Researcher: The target is coenzyme PQQ synthesis protein D from Pelotomaculum: MKPDSRYALRAGTRFRHEDFGGIVYQRDADRLHIIRSRLAVRLLTLAGTGTVNEIAAGLAAGSSNEKAVRDRVLEALCRLEELGIIYEIQHLDNAAEGAGMPDLADHRQV

The starting nanobody, numbered sequentially along its chain, is: QVQLQESGGGLVQAGGSLRLSCAASGSTSDIWLMGWYRQAPGKQREFVAISIRTYTYYAGSVKGRFTISRDNAKNTVYLQMNSLEPEDTAVYYCNVDDDSGDYWGQGTQVTVSA

Folding the sequences together gives this model.
């Protein structure tokens, strides 16, 4: 996922925070994901609030190791994209929502 | 809005069983998740079990002893608790989630004596 891109949740995706991370359910695909990363679930909350760079910078600000935080954010976004939970939006690149979405009910964890 | 009513708590000896019920009423057509959480004195509220459509998922500490089930016609979720241990002592909360937010019951006390 490119740093100057935005990302969005696929249509019909629901999620909630849990102490262990979170739960993601995609109604249209009938797919459940158990997410063991609180950071990954926080990134779902932040979808649409900025570019990947802006979100990573905001989360890294004030940390003792800003590069490590940014690297974890990028890794988590990549995994969420691979699971089909989020998709990349690059300046009008996404003319057809869901075009790159997996077509099978596939149950995975981040 | 959704209102929740838990029942079935009480005092039981170790090794015993209880069945909790939680009935959801109000605007229930968009409920996607029903579940159980618990909070022991001095501890944070912790996940116990959820039911999402045909899926169930359990905390490791209760897996094999507790069973969540759901009656969609009654908008009711159940928690069958077997082989209870003193560590299961807590206030048990029903939780449901819909497209507009989540809802919590007031809780039911479960006490497991040694």
């Amino acid at each position: 996922m490119k740093p100057d891109s935005r990302y969005a949740l696929r249509a019909g995706t629901r999620f909630r925070h849990e102490d262990f991370g979170g739960i993601v359910y995609q109604r249209d695909a009938d797919r459940l994901h158990i997410i063991r990363s609180r950071l990954a679930v926080r990134l779902l909350t932040l979808a649409g609030t900025g570019t990947v760079n802006e979100i990573a910078a905001g989360l890294a600000a004030g940390s003792s190791n800003e590069k490590a935080v940014r690297d974890r954010v990028l890794e988590a976004l990549c995994r969420l994209e691979e699971l089909g939970i989020i998709y990349e939006i690059q300046h009008l690149d996404n003319a057809a929502e869901g075009a790159g979405m997996p077509d099978l009910a596939d149950h995975r964890q981040v | 809005q959704v209102q929740l009513q838990e029942s079935g708590g009480g005092l039981v000896q170790a090794g015993g069983s209880l069945r909790l019920s939680c009935a959801a009423s109000g605007s229930t057509s968009d409920i996607w998740l029903m579940g159980w959480y618990r909070q022991a004195p001095g501890k944070q509220r912790e996940f116990v079990a959820i039911s999402i459509r045909t899926y169930t998922y359990y905390a490791g500490s209760v897996k094999g002893r507790f069973t969540i089930s759901r009656d969609n016609a009654k908008n009711t979720v159940y928690l069958q608790m077997n082989s209870l241990e003193p560590e299961d002592t807590a206030v048990y909360y029903c939780n449901v989630d819909d497209d507009s937010g989540d809802y919590w019951g007031q809780g039911t006390q479960v006490t497991v004596s040694a």

Modeller: All structures and changes in binding here come from prediction, not measurement.

Researcher: The binder's Y55, in CDR2, lies against target Y25, D30 and L32 and hydrogen-bonds to D30's backbone. Does Y55H improve binding over the starting design?

Modeller: Yes, predicted binding improves, and Y55H is carried forward. Histidine keeps those contacts and adds another hydrogen bond to D30, probably because its ring nitrogen suits the acidic neighbour.

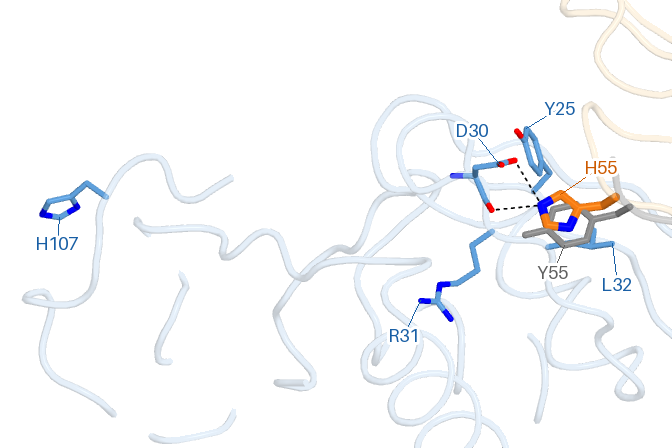
Y55H near target Y25, D30 and L32, with the old side chain gray, the new one orange and target residues blue. Dashes in these pictures mark polar contacts in a single prediction; the description keeps to bonds found in a majority of the models.

Researcher: W32 in CDR1 covers target R14, F15, R16 and Y25, while I50 in CDR2 touches I23. Does W32D with I50D lose or gain affinity against the best design so far?

Modeller: It loses a great deal of predicted affinity, and no reliable bound structure emerges. Both mutations put charge where nonpolar surface was, so either could be responsible.

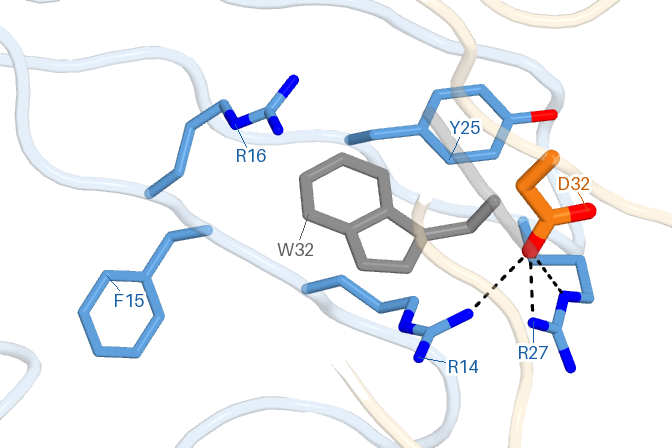
W32D beside target R14, F15, R16, Y25 and R27.

Researcher: Y57 in CDR2 contacts target I34 and hydrogen-bonds to R36; N95 in CDR3 hydrogen-bonds to target R16. What happens with Y57I and N95I?

Modeller: Predicted affinity falls. I57 reaches target L32 and I34, but I95 only grazes R16. Both hydrogen bonds disappear along with an aromatic ring, and the causes cannot be separated.

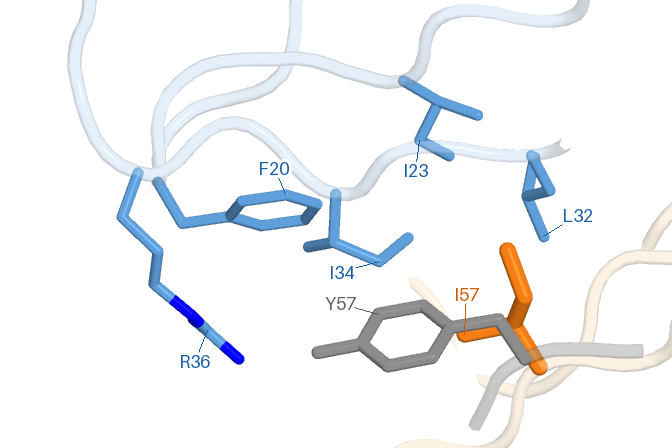
Y57I among target F20, I23, L32, I34 and R36.

Researcher: I52 in CDR2 rests on target Y25. Tell me whether I52Y gains or loses affinity when paired with W32D, which again removes the ring covering target R14 to R16 and Y25.

Modeller: It loses heavily in the prediction. D32 forms a salt bridge with target R27, and Y52 contacts Y25, R31, L32 and R27's backbone. These apparently cannot replace the tryptophan's broad packing, though the tyrosine may also hurt.

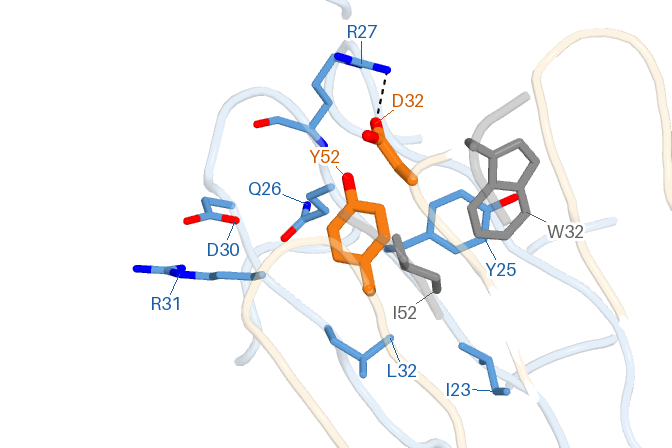
I52Y and W32D with target Y25, R27, R31 and L32.

Researcher: Does binding improve if I52Y, at the Y25 contact, comes with D99W? In CDR3, D99 forms a salt bridge with target R14.

Modeller: No, modelled binding declines. W99 spreads over target G12, R14 and Y25 to R27, and Y52 meets Y25, R31 and Q26's backbone. But the salt bridge goes, the binder shifts and W32 leaves R14 to R16. The added bulk may displace a better arrangement.

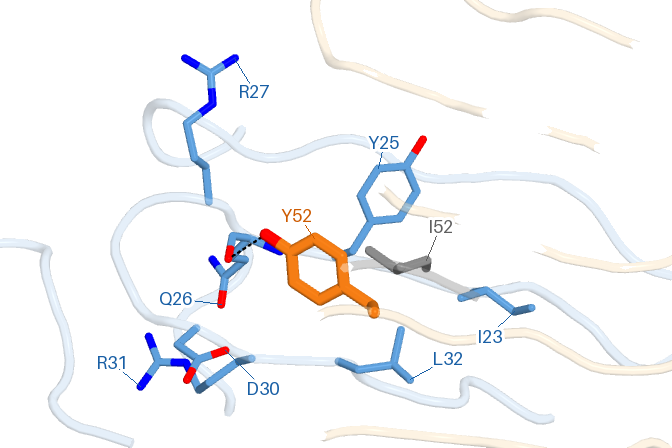
I52Y near target Y25, Q26 and R31.

Researcher: L33 in CDR1 leans on target R16, and Y57 meets target I34 and R36. Does L33I with Y57W lose or gain affinity?

Modeller: It loses predicted affinity. The R16 and I34 packing survives, but the R36 hydrogen bond goes, as does the salt bridge from binder D102 to R16. Either new shape could be disturbing its neighbours.

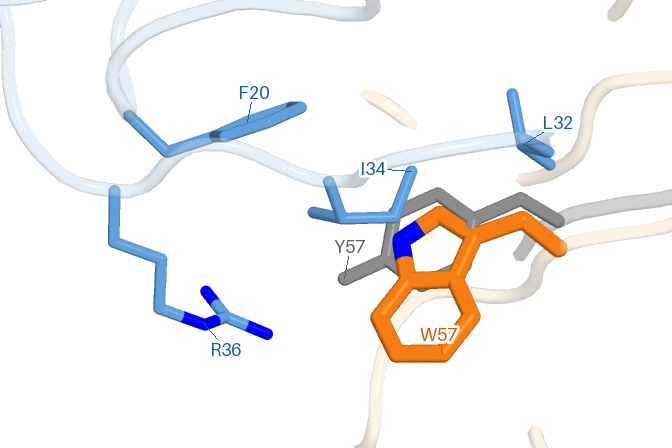
Y57W beside target F20, L32, I34 and R36.

Researcher: What happens with I52V and T54R? In CDR2, I52 touches target Y25 and T54 hydrogen-bonds to target D30.

Modeller: Predicted affinity rises, and both mutations join Y55H. V52 contacts target Y25 and L32, R54 forms a salt bridge with D30, and binder R53 gains packing on Y25. A snugger fit or the charge pairing could explain it.

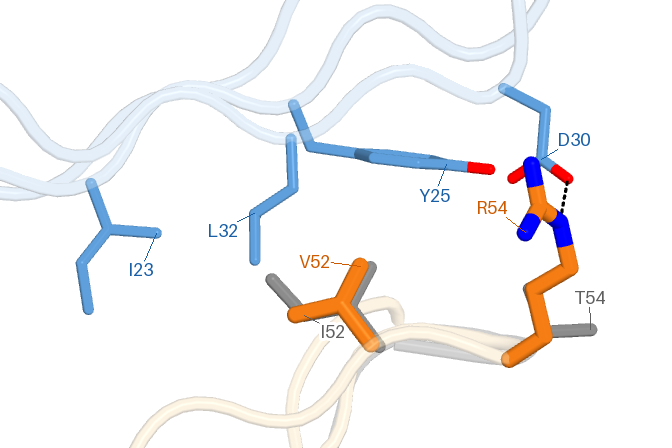
I52V and T54R with target I23, Y25, D30 and L32.

Researcher: Tell me whether Y57F gains or loses affinity, given the tyrosine's contact with target I34 and hydrogen bond to R36.

Modeller: Neither; computed affinity is about unchanged, so tyrosine stays. Phenylalanine lies against target F20 and I34, suggesting that the ring matters more than the hydroxyl.

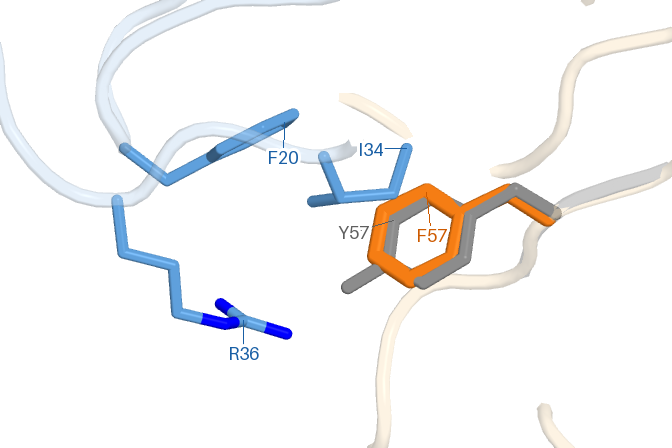
Y57F beside target F20, I34 and R36.

Researcher: I50 sits against target I23. Does I50V improve on the best design so far?

Modeller: No, predicted binding is on a par, and isoleucine stays. Valine still reaches I23, so one carbon fewer seems tolerable.

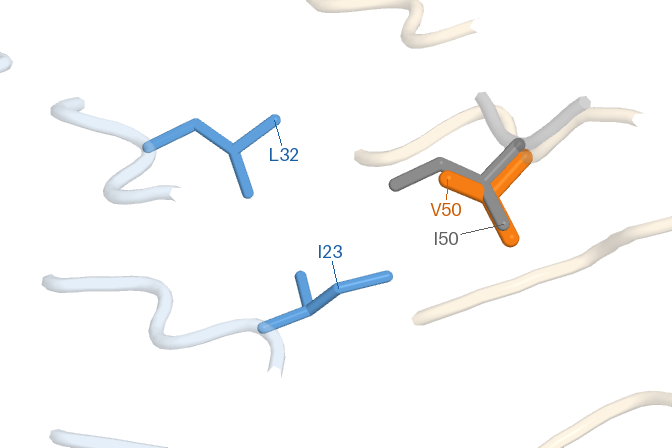
I50V near target I23 and L32.

Researcher: L33 now touches target R16 and I23, and I50 also touches I23. Does L33I with I50H lose or gain affinity?

Modeller: The predicted loss is large. I33 keeps only R16, while H50 contacts I23 and hydrogen-bonds to target E18. A polar ring may fit poorly against I23, although L33I could share the blame.

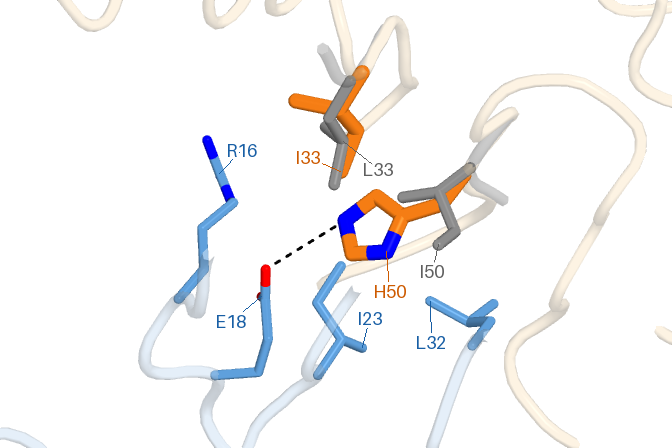
I50H and L33I with target R16, E18, I23 and L32.

Researcher: T56 in CDR2 makes no lasting contact with the target. What happens with T56P?

Modeller: Modelled affinity falls. Proline makes no lasting contact either, but binder L33 loses target I23 and D102 loses its salt bridge to R16. Proline's rigid backbone may reshape the loop and alter how the binder sits.

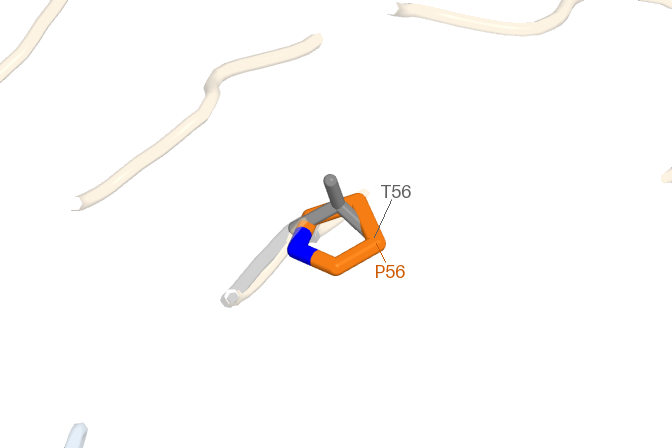
T56P, with no target residue close enough to draw.

Researcher: L33 contacts target R16 and I23, whereas D98 in CDR3 has no stable partner. Tell me whether L33A with D98T gains or loses affinity.

Modeller: It gains predicted affinity, and both are kept. Neither new residue steadily touches the target, but the binder's framework F47 now reaches I23, and Y57 reaches F20. Alanine may let these surfaces settle together, though D98T could contribute too.

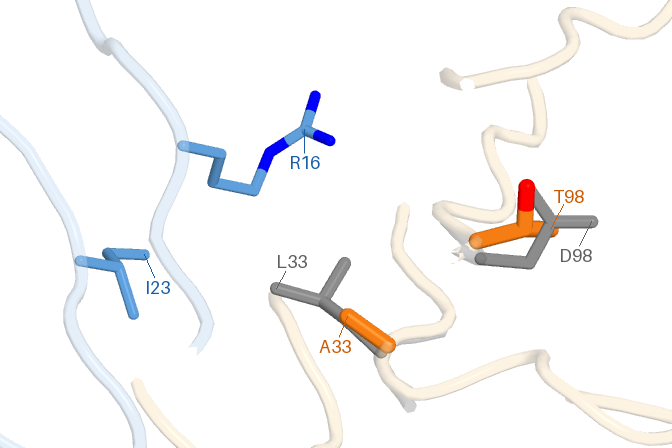
L33A and D98T with target R16 and I23.

Researcher: D102 in CDR3 forms a salt bridge with target R16. Does D102Y improve binding?

Modeller: No, predicted binding declines. Y102 contacts V110 at the target's C-terminus, and binder D97 pairs with target R108. These apparently do not make up for removing an acid from R16.

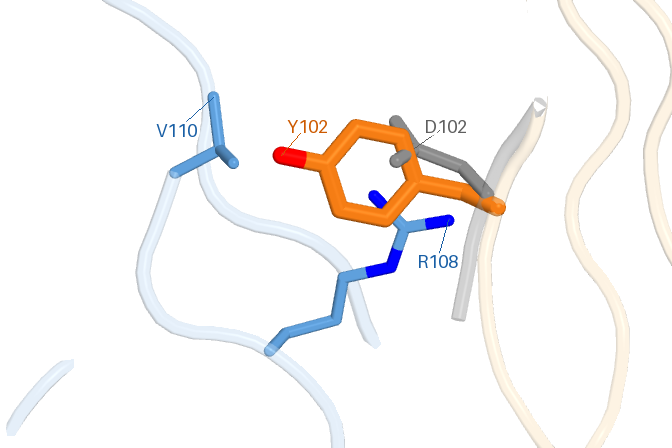
D102Y near target R108 and V110, with the old binder laid onto the new pose.

Researcher: I50 contacts target I23, and N95 hydrogen-bonds to target R16. Does I50L with N95Q lose or gain affinity?

Modeller: It loses much of its predicted affinity. Both contacts persist, but W32 and D102 lose target R16, and V52 loses target L32. Different branching or extra length may push neighbours out of place; neither mutation is isolated.

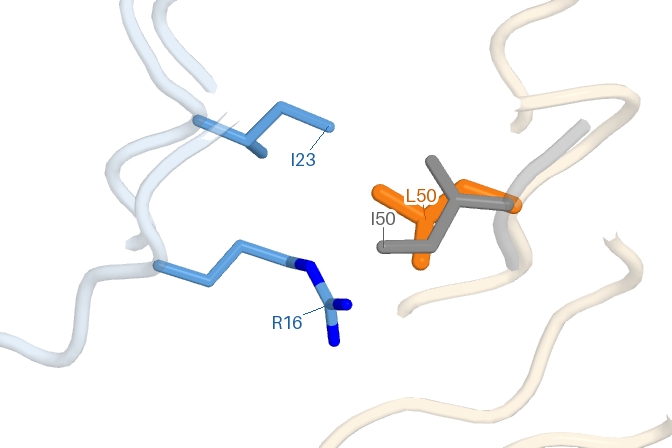
I50L beside target R16 and I23.

Researcher: Y57 now contacts target F20 as well as I34 and R36. What happens with Y57F in this background?

Modeller: Predicted affinity holds steady, and tyrosine is retained. F57 keeps F20 and I34, so the R36 hydrogen bond again looks dispensable.

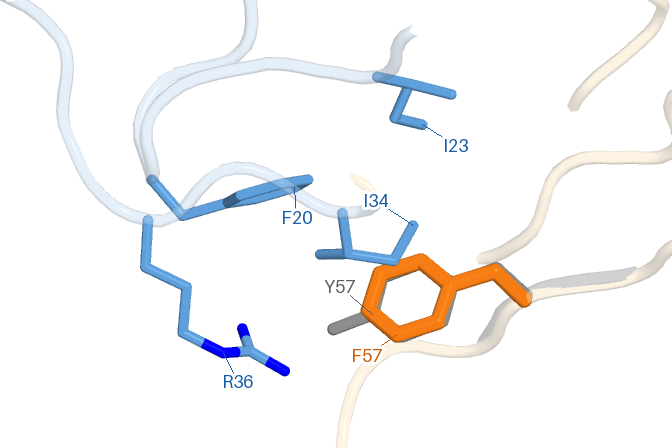
Y57F among target F20, I23, I34 and R36.

Researcher: R54 has the salt bridge to target D30. Tell me whether the reversion R54T gains or loses affinity.

Modeller: Neither; predicted affinity is roughly unchanged, and arginine stays. Threonine hardly reaches D30, so the bridge seems to add little. That points to I52V as the likelier source of their earlier joint gain.

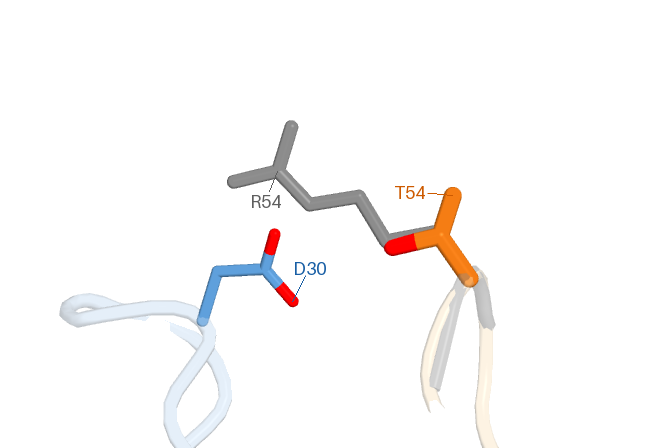
R54T near target D30, with the old binder laid onto the new pose.

Researcher: V52 nestles against target Y25 and L32. Does V52N improve binding?

Modeller: No, predicted binding declines sharply, with no dependable bound structure. Asparagine is similar in size but polar, and probably suits this hydrophobic patch poorly.

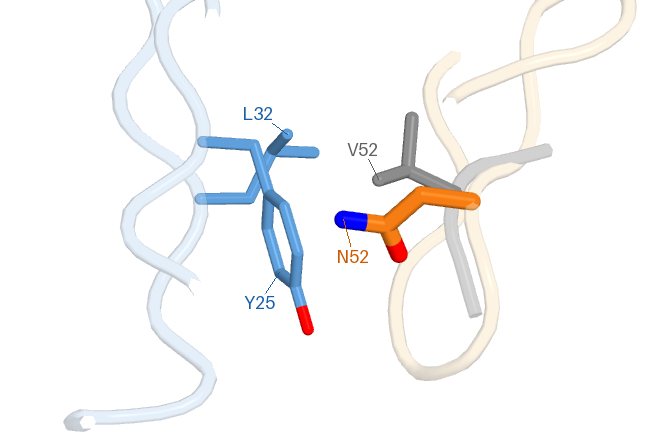
V52N near target Y25 and L32, with the variant laid onto the earlier design's pose.

Researcher: Which design is best overall?

Modeller: The one carrying L33A, I52V, T54R, Y55H and D98T, which is predicted to bind far better than the start: QVQLQESGGGLVQAGGSLRLSCAASGSTSDIWAMGWYRQAPGKQREFVAISVRRHTYYAGSVKGRFTISRDNAKNTVYLQMNSLEPEDTAVYYCNVDTDSGDYWGQGTQVTVSA

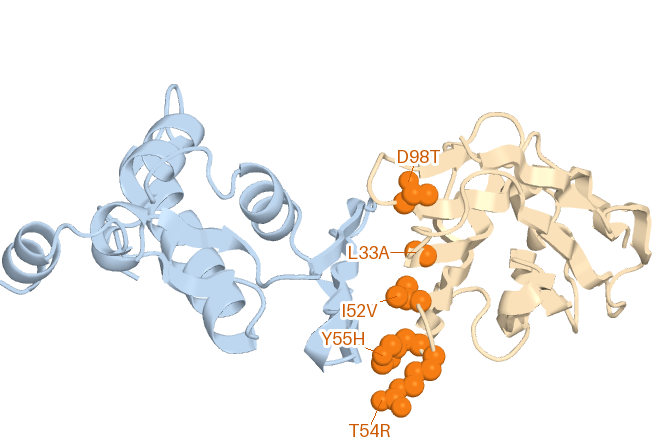
The final complex, with the target pale blue, the binder pale orange and side chains that differ from the start as orange spheres.

Researcher: What does this target want from a binder?

Modeller: The predictions favor close nonpolar packing on its strands, with polar partners for the surrounding charges. Binder W32 covers target R14 to R16 and Y25. Small hydrophobic residues suit the centre: valine at 52 against Y25 and L32, and isoleucine or valine at 50 against I23. Tyrosine or phenylalanine at 57 covers F20 and I34, with F47 on F20 and I23.

Around these, the favored design has H55 hydrogen-bonding to target D30, and D99 pairing with R14. Target R16 is held by binder Y37, N95, D97 and D102, with Y37 also bonding to E18. Position 54 accepts arginine or threonine, and A33 with T98 is favored as a pair.

The predictions argue against asparagine at 52, proline at 56 and tyrosine in place of D102. Less certainly, because these came in pairs, they disfavor replacing W32, N95 or D99, tyrosine at 52, isoleucine at 33, isoleucine or tryptophan at 57, and polar residues or leucine at 50. New contacts alone are a poor guide, since several designs gain them while losing predicted affinity.